The target was the HTH-type transcriptional regulator SutR.

Target sequence: MSIIEDKADAVLGRRVRSEREGRGWSLAELAGRAGVSKAMLSKIERAEASPTAATLSRIATAYGLTMAALFETGAGEGARLQRAKDQPVWRDPKAAYLRRQVFLHPANPLELVEIELPAKQEAGFPASAYHLIRQVVWVIDGRLVLMEGAVRHELAAGDRVELGPPSDIVFRNESAQPCRYLVAIVRR

Starting minibinder: MSSREERLERFQRILDRFEERAERRFGFDGGRQSSAFLIFSRILIRDFEDGESMDELERSVDRFF

Here is the predicted structure of the unmutated complex.
């Protein structure tokens, strides 16, 4: 199964099931704790139903999790290790870049995101998006142009740049090949 | 303003507040492209389109964090 083609329901259904199985709970036990029918939980786990936010809140509460934690990969077990196949991948609808959440944890100011930016595409972000963070961009493969305000940084594989004070940022792939880069973020 | 327009405006404010809080918690791009934000935003939009109450949608955002 392609990480790109995973749907939110499939990712979520697998998470609901793994949290239940990790606790040794039957569907009937989760149903009683969450106040959600066993049939609905079965459909959710199999990605055959799209639960409401209210239903998800009841499930998260039954697990002692926030909904944010429920959506985080690996949060319920062995949290210090997460396999690449379990890391969520999302496609930006406008720029078509793929964003893989390598690391995000509410109690840790570090965030790691891997981006694959298709050939000839770009993604821009206003300065307000970078308020109260520090970040480093590190190119793994291909070439990346990073516009930091009026400053142009040209990065090849292995290169890194630390971003300065908040500026309008454009990530741009001027090449004919995809590029992959890591963004390391520390929130303040 | 019709009740449908009022409902849409209130929903837009709920989404704006969700985005603002997510920006502070989740991501280098202001939180808009974090997995949790993207998944939950789609769920909120679907619930809104299916007629969920604004009070419940607002509580769901509060419970997200």
């Amino acid at each position: 199964m392609s990480i790109i083609e995973d749907k939110a329901d499939a990712v979520l259904g697998r998470r609901v099931r793994s949290e239940r199985e990790g606790r040794g709970w039957s569907l009937a036990e989760l149903a009683g704790r969450a106040g959600v029918s066993k049939a609905m939980l079965s459909k959710i786990e199999r990605a055959e139903a799209s639960p409401t936010a209210a239903t998800l809140s009841r499930i998260a509460t039954a697990y002692g999790l926030t909904m944010a934690a429920l959506f985080e990969t690996g949060a319920g077990e062995g949290a210090r290790l997460q396999r690449a196949k379990d890391q969520p991948v999302w496609r930006d609808p406008k720029a078509a870049y793929l964003r893989r959440q390598v690391f995000l944890h509410p109690a840790n100011p570090l965030e790691l995101v891997e981006i694959e930016l298709p050939a000839k595409q770009e993604a821009g972000f206003p300065a307000s998006a970078y308020h109260l963070i520090r970040q480093v961009v590190w190119v793994i493969d291909g070439r990346l142009v990073l516009m930091e305000g009026a400053v142009r940084h040209e990065l090849a594989a292995g290169d890194r740049v630390e971003l300065g004070p908040p500026s309008d940022i454009v990530f741009r792939n001027e090449s004919a090949q995809p590029c992959r880069y890591l963004v390391a973020i520390v929130r303040r | 303003m019709s009740s449908r327009e009022e409902r849409l405006e209130r929903f837009q404010r709920i989404l704006d507040r969700f985005e603002e809080r997510a920006e502070r918690r989740f991501g280098f791009d202001g939180g808009r492209q974090s997995s949790a934000f993207l998944i939950f935003s789609r769920i909120l939009i679907r619930d809104f389109e299916d007629g969920e109450s604004m009070d419940e949608l607002e509580r769901s955002v509060d419970r997200f964090f």

Every structure and effect on binding described here was computed by a predictive model, and none was measured.

The first mutant put methionine in place of Phe28 and isoleucine in place of Gly30, both in a binder loop, and predicted binding was unchanged. Phe28 had rested against the target's hydrophobic Phe171, Val183 and Ile185. In a shifted pose, Met28 met the target's Ser128 and Ile30 only grazed its Ile133. The starting design remained the incumbent, the design on which further changes were made.

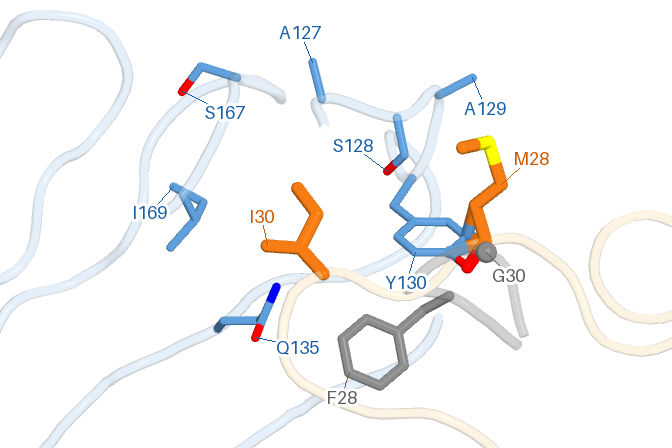
Methionine in place of Phe28 and isoleucine in place of Gly30 near target Ser128, Ala129 and Tyr130, with the old binder overlaid on the new pose (old side chains gray, new orange, target residues blue). These views use one predicted model apiece and draw its polar contacts as dashes; the text follows the consensus of the predictions, so the two can differ.

With alanine in place of Ser60 and tryptophan in place of Phe64, both in the binder's third helix, predicted affinity rose. The binder's Ala60 settled against target Ala53, which the serine had only brushed. Trp64 kept the phenylalanine's contacts with target Met67, Ala68 and Phe71, including the backbone hydrogen bond to Ala68. Elsewhere, binder Arg63 gained hydrogen bonds to target Thr61 and Met67, while binder Arg46 lost its bond to target Ser50. A less polar small residue and a broader ring plausibly suited this nonpolar surface, although neither was tested alone. This mutant became the incumbent.

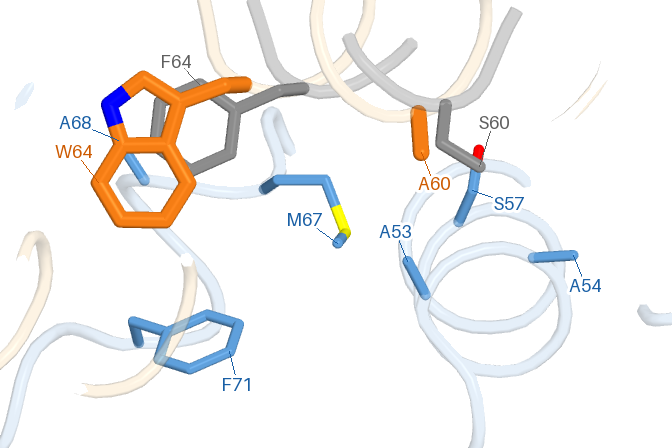
Tryptophan in place of Phe64 and alanine in place of Ser60, beside target Ala53, Met67, Ala68 and Phe71.

Aspartate in place of Ser34, in the binder's loop, left predicted affinity about the same. The serine had made only a glancing contact with target Gln101, and the aspartate found no lasting partner. The change was not kept.

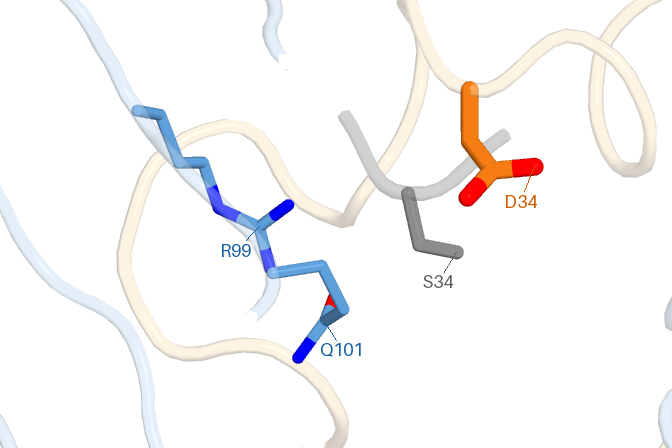
Aspartate in place of Ser34, near target Arg99 and Gln101.

Methionine in place of Phe28 together with lysine in place of Gln33 made no appreciable difference to predicted binding. In the incumbent's loop, Phe28 lay against target Val113, Ile115, Phe125 and Val183, and Gln33 against target Trp90. The binder shifted, bringing Met28 to target Tyr130 and leaving Lys33 without a steady contact, which suggested that the old loop contacts were dispensable. The incumbent stayed.

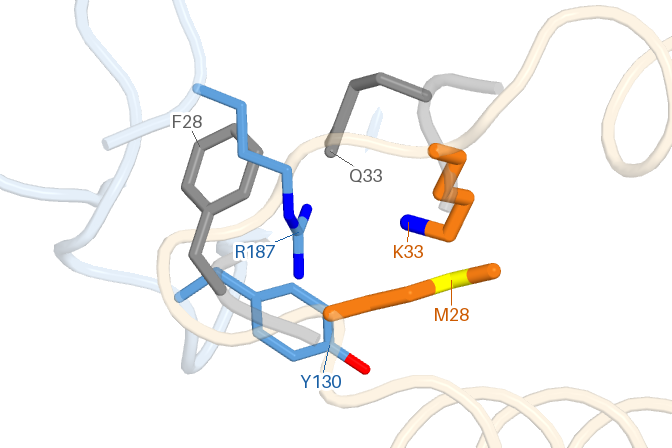
Methionine in place of Phe28 and lysine in place of Gln33, with target Tyr130 and Arg187 and the old binder overlaid on the new pose.

Histidine in place of Phe28 and glutamine in place of Ile43 brought a large predicted loss. The mutant could not be placed reliably on the target, so only the old contacts offered clues. Ile43, in the binder's second helix, had sat against target Ala53 and Phe71, and Phe28 against the nonpolar strand residues. Each change put a polar group where a hydrophobic one had been, and either could have been responsible. Both were dropped.

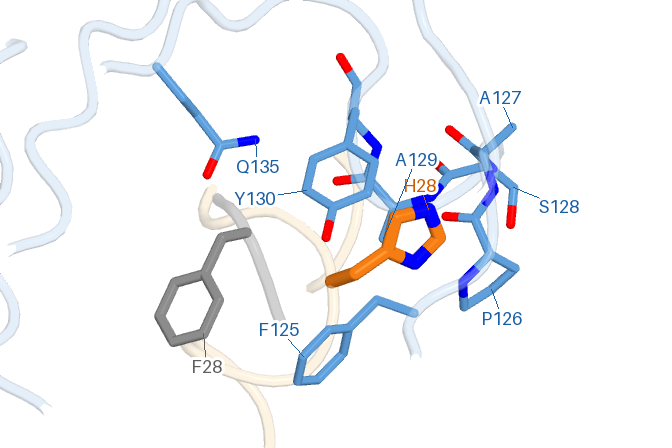
Histidine in place of Phe28, overlaid on the incumbent's pose near target Phe125, Tyr130 and Gln135.

Predicted affinity fell sharply with aspartate in place of Phe40, in the binder's second helix. The ring had nestled among target Ala53, Met67 and Phe71, and the mutant gave no trustworthy complex. Burying a carboxylate there would probably strip it of water without offering a compensating partner. The mutant was discarded.

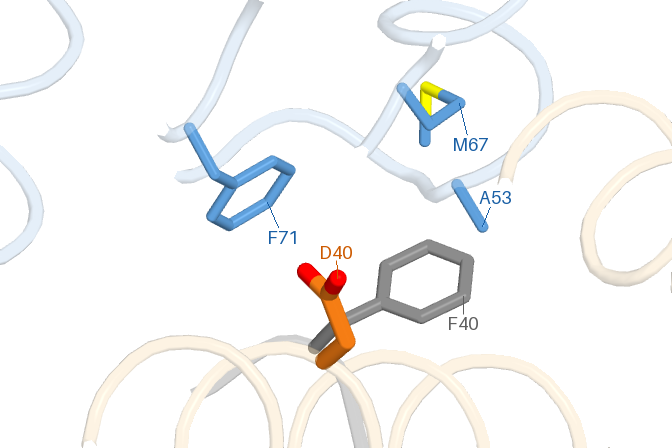
Aspartate in place of Phe40, overlaid on the incumbent's pose beside target Ala53, Met67 and Phe71.

Tryptophan in place of Phe40, combined with proline in place of Arg46, was predicted to impair binding severely, and no dependable pose emerged. The larger ring may have crowded the patch around target Met67. Proline, meanwhile, could not reproduce the arginine's hydrogen bond to the backbone of target Pro51 and may have distorted the second helix. The effects could not be separated, and neither change was kept.

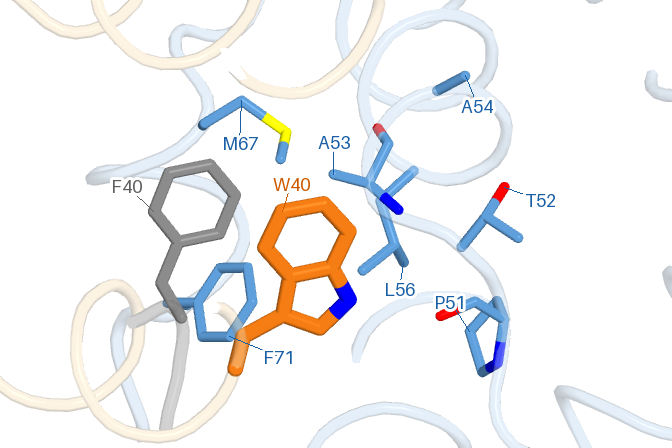
Tryptophan in place of Phe40, overlaid on the incumbent's pose near target Ala53, Leu56, Met67 and Phe71.

With leucine in place of the binder's Phe40, predicted affinity was much lower, and the binding mode was again unresolved. Hydrophobicity alone was apparently not enough: the shorter, branched side chain may have failed to fit against target Met67 and Phe71 as the flat ring had. Phe40 stayed.

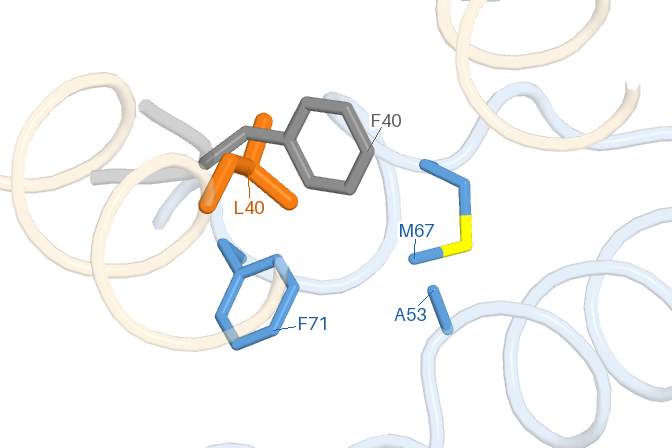
Leucine in place of Phe40, with target Ala53, Met67 and Phe71.

Valine in place of Phe28 and arginine in place of the binder's Ala60 greatly reduced predicted binding. No convincing complex was obtained. The alanine had sat against target Ala53, where a long, charged side chain may not have fitted, while valine offered the target's strands less surface than phenylalanine. The cause remained open, and the incumbent was retained.

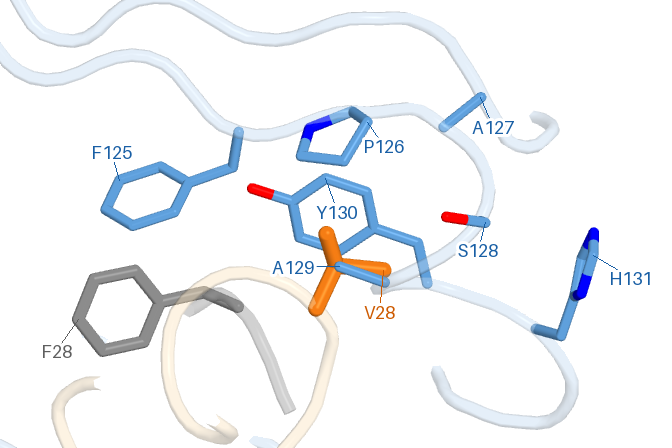
Valine in place of Phe28, overlaid on the incumbent's pose near target Phe125, Ala129 and Tyr130.

Predicted binding was unchanged by glutamate in place of Arg24 and lysine in place of Ala36. Neither arginine nor glutamate at position 24, in the binder's first helix, held on to the target. Lys36, in the second helix, leaned on target Phe71, which the alanine had scarcely reached. As the pose shifted, binder Phe28 met target Ala129 and binder Ser35 hydrogen-bonded to target Gln101, but these contacts brought no net advantage and the changes were set aside.

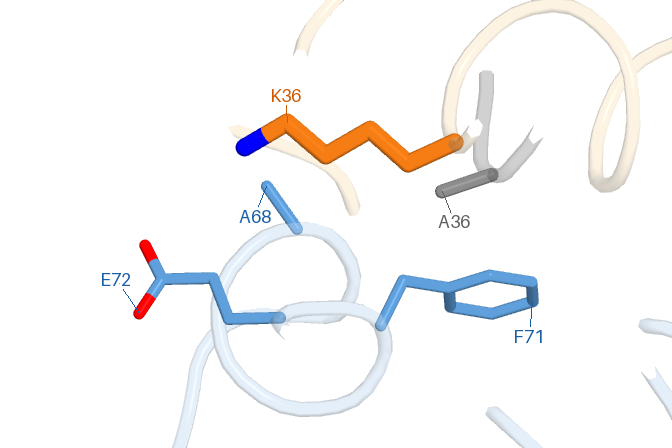
Lysine in place of Ala36, beside target Ala68, Phe71 and Glu72.

A mutant with glutamine in place of Phe26 and methionine in place of Phe40 roughly matched the incumbent in predicted affinity. Phe26, in the first helix, had touched target Leu104, whereas Gln26 only skimmed target Arg187 in an altered pose. Met40 lost contact with target Ala53 but still lay against Met67 and Phe71. Its long, flexible chain may have fitted where leucine could not, though it was not tested alone. Neither change was carried forward.

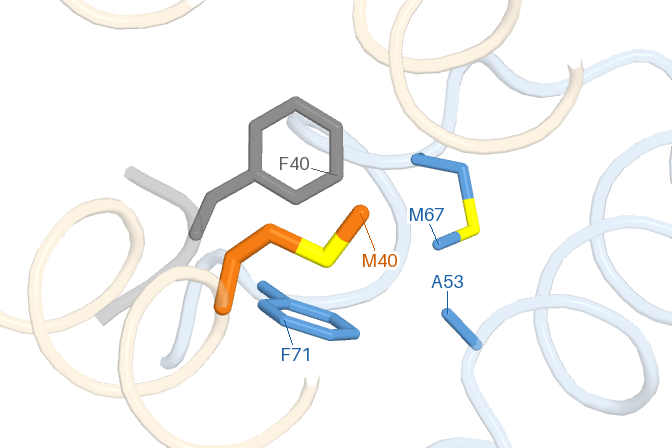
Methionine in place of Phe40, with target Ala53, Met67 and Phe71.

Tyrosine in place of Arg24 produced a large predicted gain. Where the arginine had no stable partner, the tyrosine lodged against target Phe125, Ala129, Tyr130 and Gln135, hydrogen-bonded to Gln135, and bonded through its backbone to target Arg99. The pose shifted, bringing binder Arg17 against target Ser128, while binder Glu20 touched target Pro126 and hydrogen-bonded to Ser128. An aromatic ring with a polar tip seemed to suit this partly hydrophobic site as neither arginine nor glutamate had. The mutant became the incumbent.

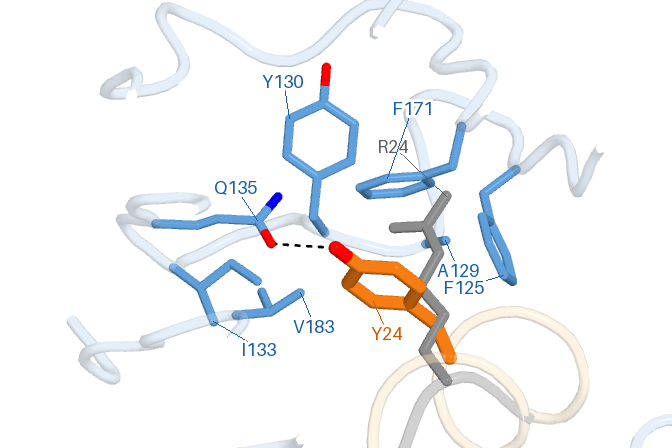
Tyrosine in place of Arg24 among target Phe125, Ala129, Tyr130 and Gln135, with the old binder overlaid on the new pose.

Predicted affinity fell with isoleucine in place of Arg21 and glutamate in place of Arg63. Ile21 preserved the first helix's contacts with target Ala129 and His131. Arg63, in the third helix, had stretched across target Ser57, Ala60, Thr61 and Met67, hydrogen-bonding to Thr61 and the backbone of target Leu65. Glu63 kept only the backbone bond to Met67 and added a hydrogen bond to Ser57. Among other adjustments, binder Asp62 traded contact with target Leu132 for a bond to His131. Losing the reach of Arg63 was the likelier cause, but this was not isolated. Both arginines stayed.

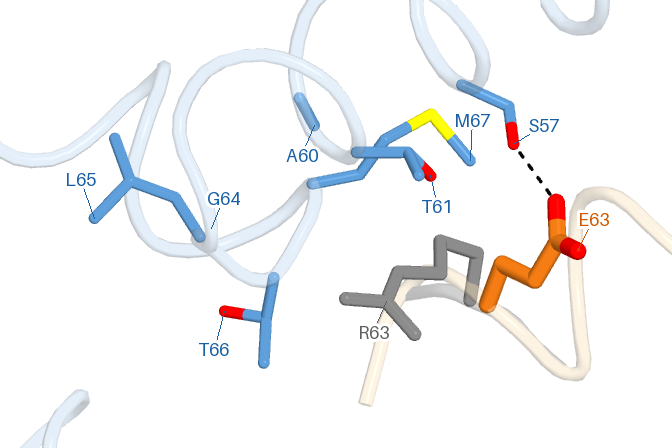
Glutamate in place of Arg63, beside target Ser57, Thr61, Leu65 and Met67.

Asparagine in place of Arg17 and isoleucine in place of Glu56 lowered predicted affinity drastically, leaving no reliable pose. Glu56, in the binder's third helix, had touched target Ala54 and formed a salt bridge with target Arg58, which isoleucine could not do. That loss may have mattered, as may the disturbance of the contact between binder Arg17 and target Ser128. The mutant was rejected.

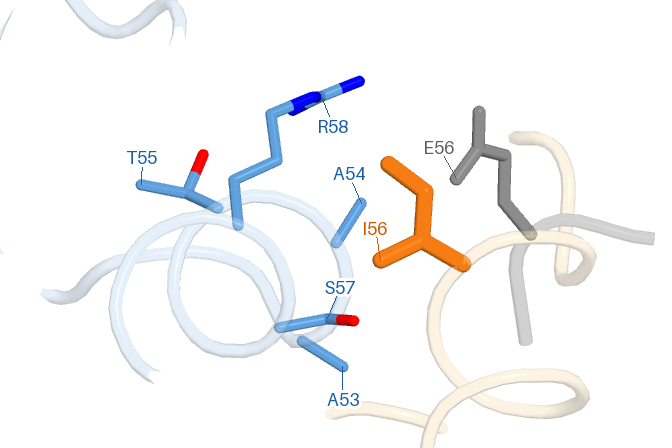
Isoleucine in place of Glu56, overlaid on the incumbent's pose near target Ala54 and Arg58.

Serine in place of Arg17 and arginine in place of Ile39 were predicted to improve binding. Ser17 hardly reached target Ser128. Arg39, in the second helix, preserved the isoleucine's contacts with target Ala8 and Phe71 while adding a hydrogen bond to the Ala8 backbone and a salt bridge with target Asp9. Its aliphatic stem and charged tip offered a plausible explanation, although a contribution from the serine could not be excluded. Both changes passed into the incumbent.

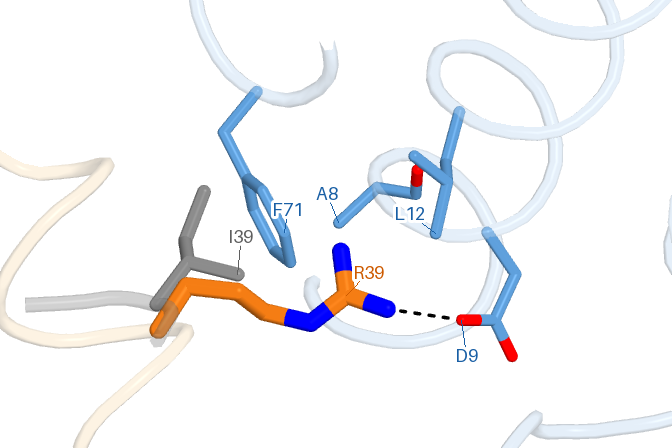
Arginine in place of Ile39, with target Ala8, Asp9, Leu12 and Phe71.

Tyrosine in place of Phe65, at the binder's C-terminus, reduced predicted binding. Both residues made the same hydrogen bond from their backbone to target Arg187, so the contacts did not explain the loss. The phenylalanine was kept.

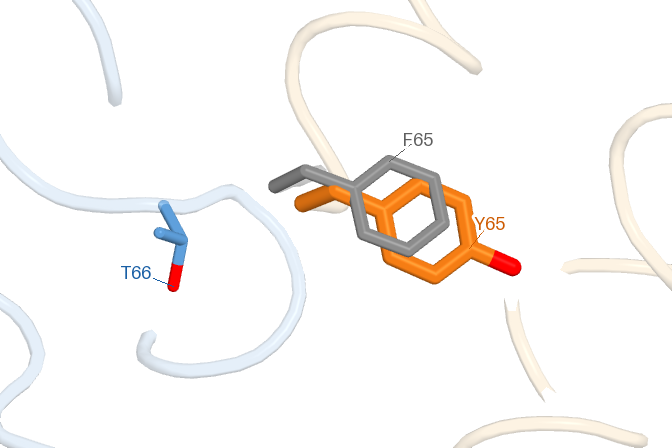
Tyrosine in place of Phe65, near target Thr66.

With histidine in place of Phe26, predicted affinity held about level. The phenylalanine's packing against target Leu104 gave way to faint contacts with target Arg99, Gln101 and Leu104, and binder Glu23 came close to the like-charged target Asp92. As with glutamine earlier, the result suggested that position 26 contributed little. The incumbent stood.

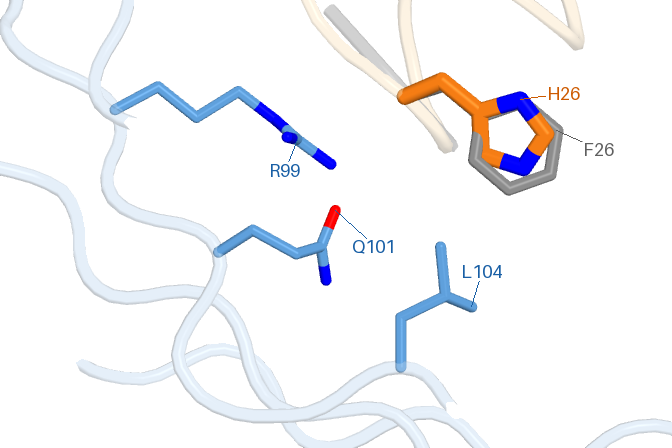
Histidine in place of Phe26, near target Arg99, Gln101 and Leu104.

The best design overall had serine in place of Arg17, tyrosine in place of Arg24, arginine in place of Ile39, alanine in place of Ser60 and tryptophan in place of Phe64. Its predicted affinity was far higher than that of the starting design, and its interface was modelled with confidence.

Final sequence: MSSREERLERFQRILDSFEERAEYRFGFDGGRQSSAFLRFSRILIRDFEDGESMDELERAVDRWF

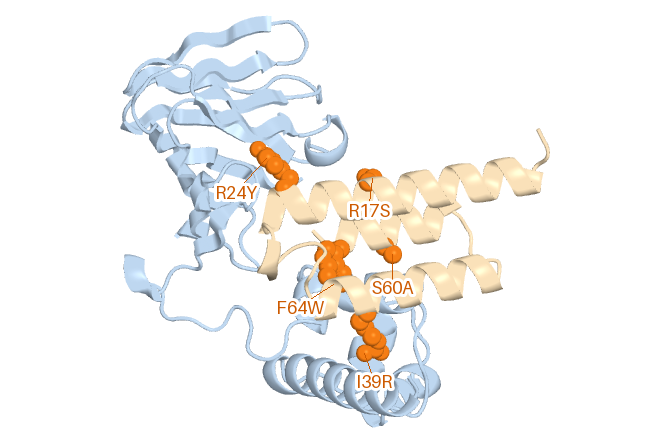
The whole final complex, with the target pale blue, the binder pale orange and side chains that differ from the start as orange spheres.

The predictions favored a binder that covered both the helical patch at SutR's Ala53, Met67 and Phe71 and the site around its Phe125, Tyr130 and Gln135. The clearest evidence, from single changes, supported phenylalanine at binder position 40 for the former and tyrosine at 24 for the latter. Methionine at 40 was tolerated in a paired change. Other paired changes pointed, less firmly, to nonpolar Ile43, small Ala60 and aromatic Trp64 on the binder, bordered by charged side chains with matching partners: Arg39 for target Asp9, Glu56 for target Arg58, and Arg63 for target Thr61 and the nearby backbone.

The predictions disfavored aspartate or leucine at binder position 40 and tyrosine at 65. Tryptophan at 40, glutamine at 43, proline at 46, isoleucine at 56, arginine at 60, glutamate at 63 and histidine or valine at 28 were also suspect, though each was tried only alongside another change. Binder positions 26, 30, 33, 34 and 36 accepted the replacements tried with little predicted effect.